# Side-chain replacements in an antibody Fv against a Sel1 repeat protein

The binder covered a mostly helical surface, where a hydrophobic patch lay beside a polar stretch bearing exposed glutamates. This surface belonged to a Sel1 repeat protein from Alphaproteobacteria, or possibly to one domain of it.

Target sequence: MAYSDTPVEPANLLGAHSLPDDLYRAGLAYATGTGTEINLVEAHKWFNLAAVRGHEDARAQRQEMAEMLTSAEVKLALQSARDWMKLAN

Starting Fv: VH: QVQLVQSGAEVKKPGSSVKVSCKASGYTFDRNSISWVRQAPGQGLEWMGRIAPLFGLTNYAQKFQGRVTITADKSTSTAYMELSSLRSEDTAVYYCARRYRPSGSGYTLAYWGQGTTVTVSS VL: QSVLTQPPSASGTPGQRVTISCSGSSSNDFDDDFNWYQQLPGTAPKLLIYDNNKRPRGVPDRFSGSKSGTSASLAISGLQSEDEADYYCAARDSSTRTLVFGGGIKLTVL

This is the structural model for those sequences.
């Protein structure tokens, strides 16, 4: 199941205890507009965080987001992921 | 074996639209982006846009924004490029091309269709 | 708006080395690697070099690529008559998320 129509947990409920699959599904939700508006900067962030936590498919999906984003947008997504990691950990 | 087979040649009048198909086989269609590139007679290569079929996400060259629509039908492993409001300068060979997975970039194009000649004449 | 500039033609004799250039301006946002394509008359382009200097399987090692800043070079050593073709460089403009091809260069083997 590459896409899910199951509601994903809101991103503000994700934290240090979240499973890599939860972070990955947040990325999918933002990439597809499932339960939220499409936001590829957010999708990149959540795929990146999932990849850091060992999700096997997340690095490939992060790369697909990066290819749809400008360099500036990728930098924003990377910074947002770093900021989240500092606050959640 | 990766293979991309395009629809046949088309002759169109100015102001009309054309939709070219690109049927893929030999790989996992959803996970590999496809670009469309055209080449006018005696001219160079011109990238038009791409689609990532898994997410249905597209991006287009500025020149074609508003006139080009790239779609994918995952159930038939087929990509489509539609160009509207055709003009004589849109006369070209239109290629679909799939990304090269060993490259770090999805914009590296290794597998090309045979090309579709579109002629726009009044 | 980003442009890759190639000279319109080049020539060489069999057995010699030819270098084909591709220049981007310093103001262009090409942050991806350069690729090179060979196009024989009447055929689709063929990927010759990817990620600046890597060869796909089946491309002879007499073809080599390099990058310096916003410019790229393709070198062909041991030039052969079948190398007579059009050669395109390409790179991604990351600010616009577009693929840009150079204008192409016609290589003649004398």
């Amino acid at each position: 199941m590459a896409y899910s129509d199951t509601p994903v947990e809101p991103a503000n409920l994700l934290g240090a205890h979240s499973l890599p699959d939860d972070l990955y599904r947040a990325g999918l939700a933002y990439a597809t507009g499932t339960g939220t508006e499409i936001n590829l900067v957010e999708a990149h962030k959540w795929f990146n965080l999932a990849a850091v936590r060992g999700h096997e498919d997340a690095r490939a999906q992060r790369q697909e987001m990066a290819e749809m984003l400008t360099s500036a947008e990728v930098k924003l997504a990377l910074q947002s992921a770093r900021d989240w990691m500092k606050l959640a950990n | 074996q990766v293979q991309l087979v395009q629809s046949g040649a088309e002759v169109k009048k100015p102001g009309s639209s054309v939709k070219v198909s690109c049927k893929a086989s030999g790989y996992t269609f959803d996970r590999n982006s496809i670009s469309w590139v055209r080449q006018a007679p005696g001219q160079g290569l011109e990238w038009m846009g791409r689609i990532a079929p898994l997410f249905g996400l597209t991006n287009y060259a500025q020149k074609f924004q508003g006139r080009v629509t790239i779609t994918a039908d995952k159930s038939t492993s087929t990509a489509y490029m539609e160009l509207s409001s055709l003009r004589s300068e849109d006369t070209a060979v239109y290629y679909c091309a799939r990304r090269y997975r060993p490259s770090g970039s999805g914009y590296t194009l290794a597998y090309w269709g045979q090309g579709t000649t579109v002629t726009v004449s009044s | 708006q980003s442009v890759l500039t190639q000279p319109p033609s080049a020539s060489g004799t069999p057995g010699q080395r030819v270098t084909i250039s591709c220049s981007g301006s310093s103001s262009n946002d090409f942050d991806d690697d350069f690729n090179w394509y060979q196009q024989l008359p009447g055929t689709a382009p063929k990927l010759l070099i990817y990620d600046n200097n890597k060869r796909p399987r089946g491309v002879p090692d007499r073809f080599s690529g390099s990058k310096s800043g916003t410019s790229a070079s393709l070198a062909i050593s041991g030039l052969q008559s079948e190398d007579e073709a059009d050669y395109y460089c390409a790179a991604r403009d990351s600010s616009t998320r577009t693929l840009v091809f150079g204008g192409g260069i016609k290589l003649t083997v004398l």

Every structure here was predicted, and every binding outcome was inferred from those predictions without measurement. Numbering runs sequentially along each chain. Binder residues are marked VH or VL, and unmarked residues belong to the target.

At the start, VH F55 lay against L28, A31, T32, F47, Q61 and M65, while VH L57 covered L40 and M68. VH R50 and VH R99 formed salt bridges with E64 and E67, and VL R92 hydrogen-bonded to the backbone around E67. Each trial was made from, and compared with, the best design so far, called the reference.

## Trial 1: VH G106R/VL D31Y

VH G106R/VL D31Y scored below the starting reference. The backbone of VH G106 had hydrogen-bonded to E67, and VL D31 to S71. The variant could not be placed reliably, so its contacts were unknown. Either larger side chain may have crowded the interface.

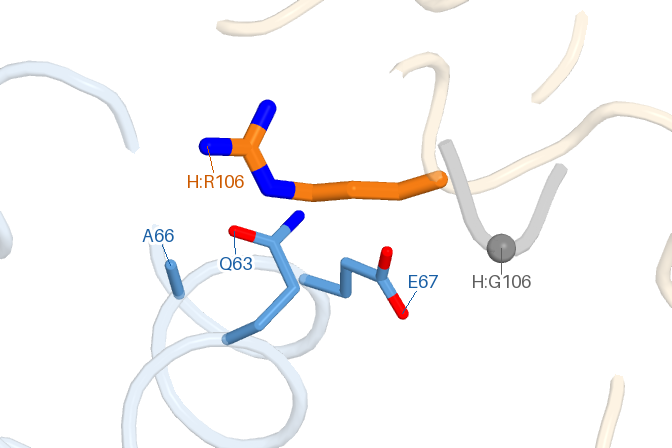
VH G106R is overlaid on the earlier pose near Q63, A66 and E67, with the old side chain gray, the new one orange and target residues blue. Here and below, any dashes link polar atoms that lie close in one sampled model; a bond that most other predictions lack is treated as absent in the text.

## Trial 2: VH R50F/VL S95A

VH R50F/VL S95A was predicted to impair binding. VH R50 had paired with E64 and E67, whereas VL S95 only grazed T70. No dependable pose emerged. Losing a positive charge beside the glutamates seemed the likelier cause, although this trial did not separate the replacements.

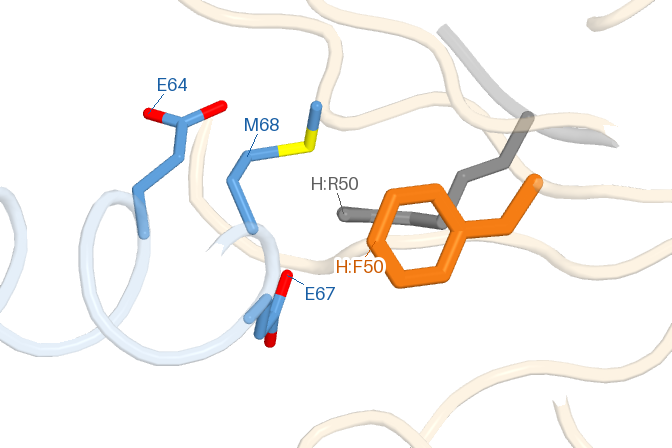
VH R50F is shown with target E64, E67 and M68.

## Trial 3: VH R31S/VH Y107M

VH R31S/VH Y107M was predicted to improve binding and became the reference. VH R31 had lacked a stable contact, but the serine made a backbone hydrogen bond to Q61. VH Y107 had rested on E67 and bonded to its backbone, while methionine only brushed it.

Elsewhere, VH S33 bonded to E64, VH L54 met L28, and VH R99 exchanged its E67 salt bridge for a bond to the A60 backbone. Less bulk at either position may have let the loops settle differently.

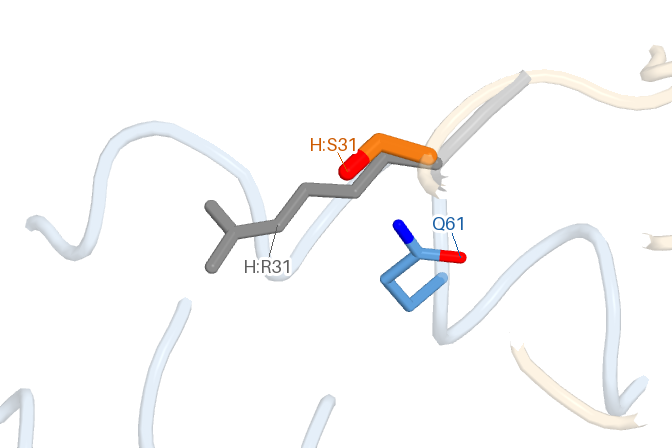
VH R31S is shown beside target Q61, with the old binder overlaid on the new pose.

## Trial 4: VH R101L/VH M107Y

With VH R101L/VH M107Y, the design was less likely to bind, by the model. Leucine gave up the salt bridge from VH R101 to D57 and only skimmed R59 and A60. The restored tyrosine regained packing and a backbone hydrogen bond at E67, but VH S105 lost its bond there. Either the lost charge or the returning ring could have been responsible.

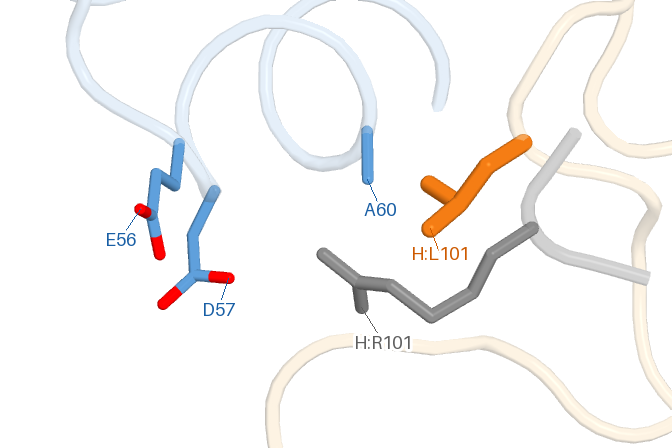
VH R101L is shown with target E56, D57 and A60.

## Trial 5: VH S105L/VL R92N

VH S105L/VL R92N was expected to hurt. Both original residues had engaged E67, VH S105 through a hydrogen bond and VL R92 through packing. Leucine lacked the hydroxyl and asparagine the reach of arginine, but the new pose was too uncertain to show which mattered.

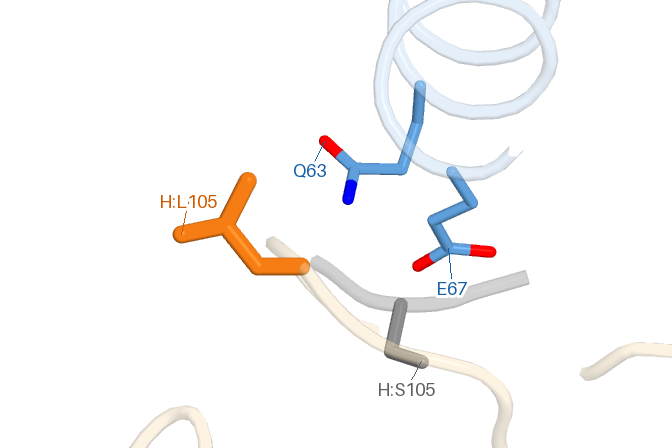
VH S105L is overlaid on the earlier pose near target Q63 and E67.

## Trial 6: VH G104N

VH G104N scored above the reference and was carried forward. Glycine had made a backbone hydrogen bond to Q63, whereas asparagine touched R59 and Q63 only lightly, so the benefit was probably indirect. VH R99 gained a hydrogen bond to Q63, VH N59 bonded to the E67 backbone, and VH R50 switched from a salt bridge with E67 to packing against it.

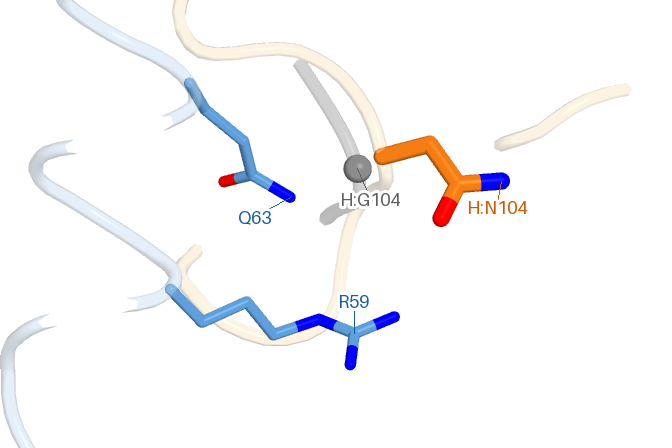
VH G104N is shown with target R59 and Q63.

## Trial 7: VH S33N/VH R101V

VH S33N/VH R101V scored far below the new reference. VH S33 had hydrogen-bonded to E64, while VH R101 had engaged the E56 backbone and the charge of D57. The model found no convincing placement. Valine could not supply those polar interactions, and asparagine may have been too large for the serine's site.

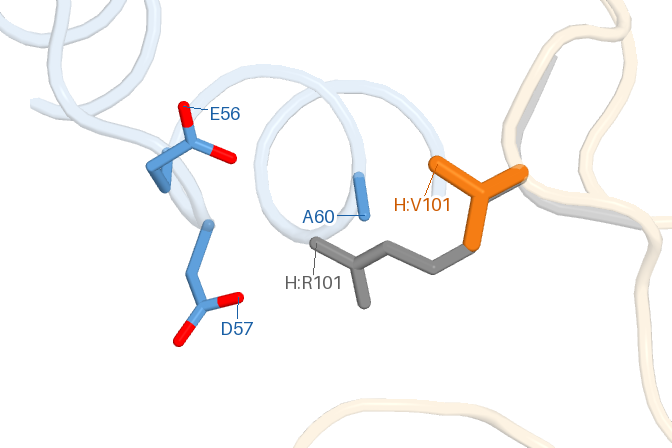
VH R101V is overlaid on the earlier pose near target E56, D57 and A60.

## Trial 8: VH F55A/VH N59S

VH F55A/VH N59S was predicted to impair binding severely. The VH F55 ring had spanned L28, A31, F47, Q61 and M65, but alanine scarcely reached A31 and T32. Serine lost the bond from VH N59 to the E67 backbone. Uncovering the hydrophobic patch was a plausible cause, though both losses may have counted.

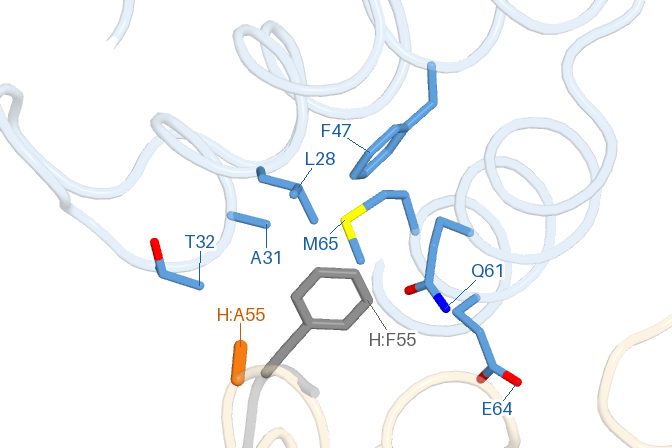
VH F55A is shown among target L28, A31, T32, F47, Q61 and M65.

## Trial 9: VH T58Y/VH N104T

VH T58Y/VH N104T scored about level with the reference and was not kept. VH position 58 stayed at the fringe of M68, and VH T104 settled against R59. VH R50 recovered its E67 salt bridge, while packing at L28 and the VH N59 bond to E67 disappeared. Gains and losses may have cancelled.

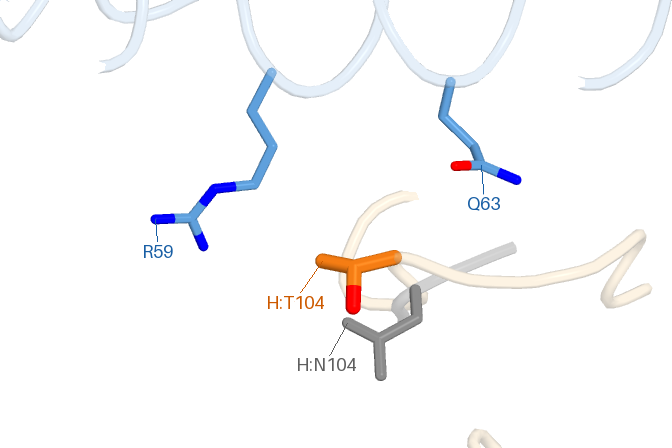
VH N104T is shown beside target R59 and Q63.

## Trial 10: VH P102Y

VH P102Y made binding much less likely, by the model. Neither residue held a lasting target contact. VH S105 lost its bond to E67 and VH N59 gained packing on M68, which hardly explained so large an effect. Proline restricts backbone rotation, so it may have maintained the shape of CDR-H3.

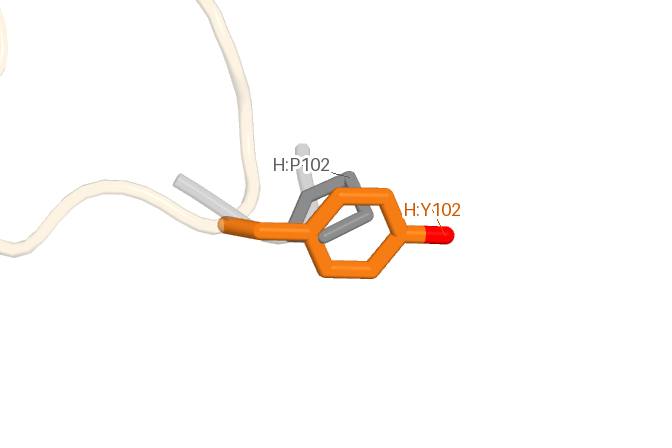
VH P102Y is shown with no target residue close enough to draw.

## Trial 11: VH N59I/VL R92Y

VH N59I/VL R92Y was expected to hurt considerably. Isoleucine traded the VH N59 bond to the E67 backbone for packing on M68. Tyrosine still lay against E67 but lacked the salt bridge of VL R92. Although VH R50 regained a salt bridge to E67, this apparently did not compensate for the polar contacts removed.

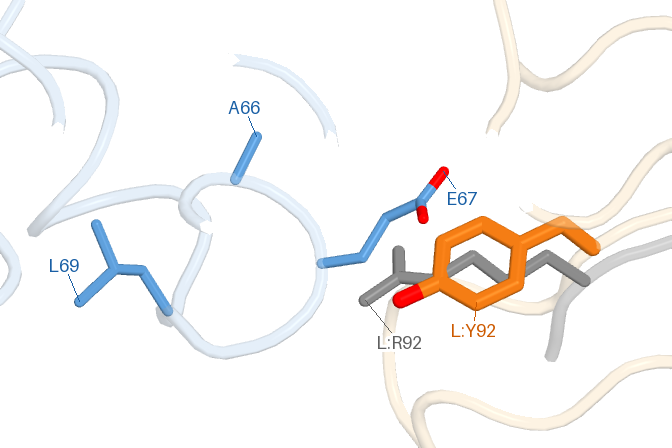
VL R92Y is shown with target A66, E67 and L69.

## Trial 12: VH F55H

The single replacement VH F55H scored far below the reference. Histidine lay against M65 and M68, leaving the phenylalanine's contacts with L28, A31, F47 and Q61 behind. VH R50 and VH N59 also lost contacts with E67. A smaller, more polar ring seemed poorly suited to this largely nonpolar patch.

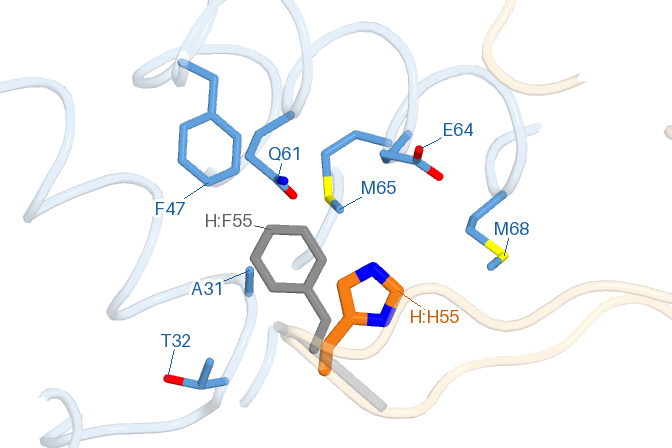
VH F55H is shown among target A31, T32, F47, Q61, M65 and M68.

## Trial 13: VH R50F

On its own, VH R50F was predicted to impair binding greatly. Phenylalanine rested on E67 and M68 but could not replace the salt bridge to E64. New backbone hydrogen bonds formed to R59, Q63 and E64, while others to Q61 and E67 vanished. This suggested that the acidic site needed a countercharge more than a ring, consistent with trial 2.

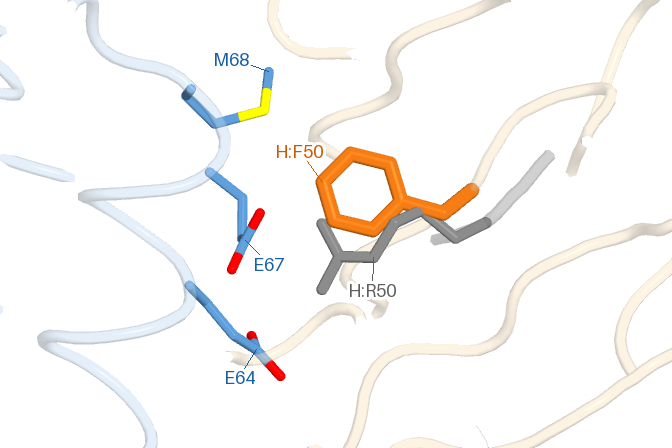
VH R50F is shown beside target E64, E67 and M68.

## Trial 14: VH F55M/VL R92S

By the model, VH F55M/VL R92S was far less likely to bind. It removed both the ring on the hydrophobic patch and the arginine paired with E67, and no trustworthy pose remained. Flexible methionine may have covered the patch poorly, but its effect could not be separated from the lost charge.

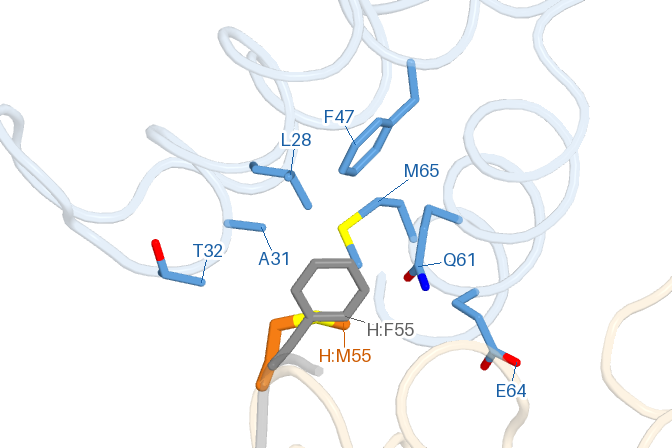
VH F55M is shown among target L28, A31, F47, Q61 and M65.

## Trial 15: VH F55Y/VH M107S

VH F55Y/VH M107S was expected to help, and both replacements entered the reference. Tyrosine gave up L28 and F47 but covered A31, T32 and M65 and hydrogen-bonded to Q61. Serine turned the packing of VH M107 on E67 into a hydrogen bond, as VH S105 lost its own. VL R92 also bonded to the A66 backbone. Each replacement brought a hydroxyl near a polar partner, and either could have supplied the gain.

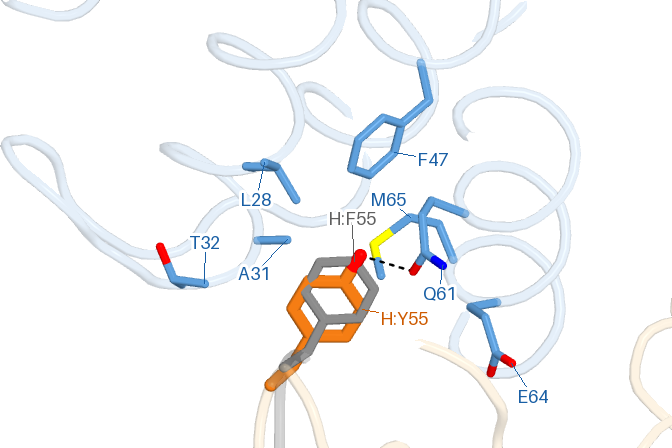
VH F55Y is shown among target L28, A31, T32, F47, Q61 and M65.

## Trial 16: VH S107F

VH S107F scored far below that reference. The hydrogen bond to E67 gave way to packing, with no other contact changes. A bulky nonpolar ring was probably a poor neighbor for the carboxylate. This fitted trials 3 and 4, where the designs with tyrosine here also scored lower.

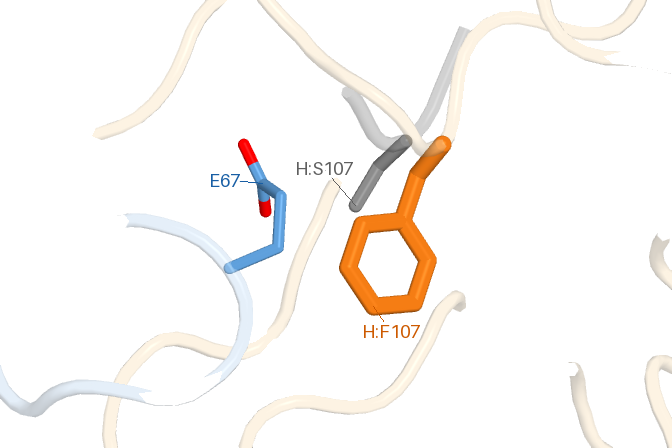
VH S107F is shown beside target E67.

## Trial 17: VH G106K

For VH G106K, the model predicted a large impairment of binding. Lysine lay along A66 and E67, and the glycine's backbone bond to E67 was gone. VH S33 bonded to E67 and VL D31 to S71, but VH S31 lost its bond to Q61 and VH R99 its bond to Q63. As may have happened with arginine in trial 1, a long side chain seemed to disturb the fit despite its complementary charge.

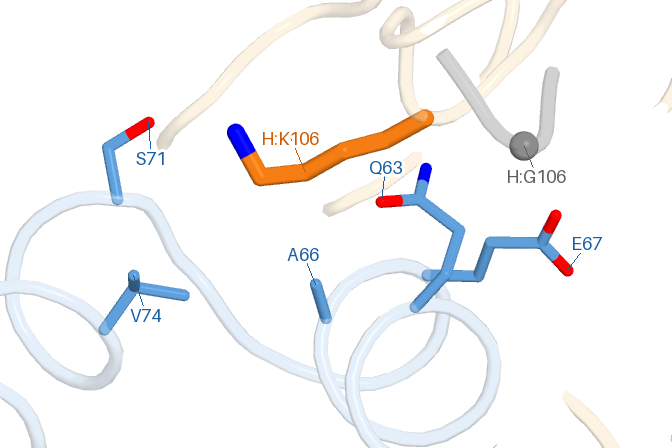
VH G106K is shown near target Q63, A66, E67, S71 and V74, with the old binder overlaid on the new pose.

## Trial 18: VH L57I/VH R101G

VH L57I/VH R101G was expected to hurt badly. Isoleucine preserved contact with L40 and M68, though VH N59 lost its packing on M68. Glycine forfeited the D57 salt bridge and the backbone bond to R59, merely grazing R59 and Q63. The contacts pointed toward the missing arginine, without clearing the isoleucine.

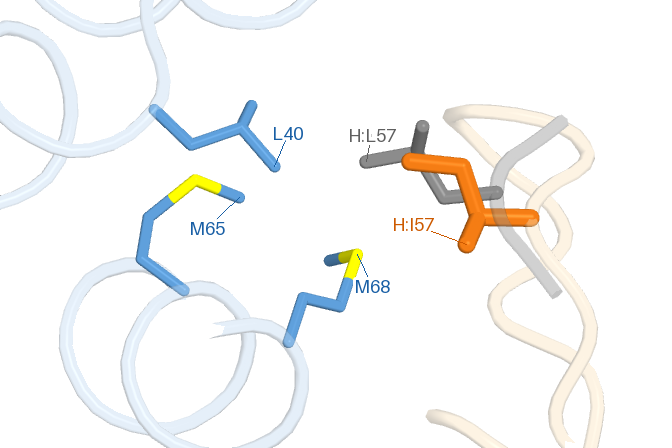
VH L57I is shown with target L40, M65 and M68.

## The final design: VH R31S/F55Y/G104N/Y107S

The best design came from trial 15. It carried VH R31S/F55Y/G104N/Y107S with VL unchanged, and it scored far above the start. Its predicted interface was moderately confident.

Final Fv: VH: QVQLVQSGAEVKKPGSSVKVSCKASGYTFDSNSISWVRQAPGQGLEWMGRIAPLYGLTNYAQKFQGRVTITADKSTSTAYMELSSLRSEDTAVYYCARRYRPSNSGSTLAYWGQGTTVTVSS VL: QSVLTQPPSASGTPGQRVTISCSGSSSNDFDDDFNWYQQLPGTAPKLLIYDNNKRPRGVPDRFSGSKSGTSASLAISGLQSEDEADYYCAARDSSTRTLVFGGGIKLTVL

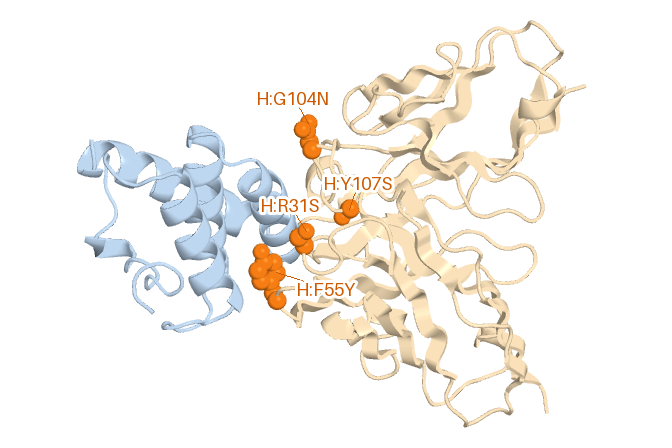
The final complex is shown with the target pale blue, the binder pale orange and side chains that differ from the start as orange spheres.

## What the predictions favored

On the hydrophobic patch, the predictions favored phenylalanine or tyrosine at VH position 55, with VH L57 covering L40 and M68 alongside. At the acidic residues they favored arginines: VH R50 and VH R99 at E64, VH R101 at D57, and VL R92 at E67. Of these, only VH R50 was tested alone, and VH R99 was never replaced.

Around those anchors, the favored side chains were small and polar: serine at VH positions 31, 33 and 107, and asparagine, or perhaps threonine, at VH position 104. VH P102 and VH G106 appeared worth keeping, probably for loop shape and close approach. The predictions argued against removing the interface arginines, shrinking the ring at VH position 55, or placing bulky side chains at VH positions 106 and 107 beside E67.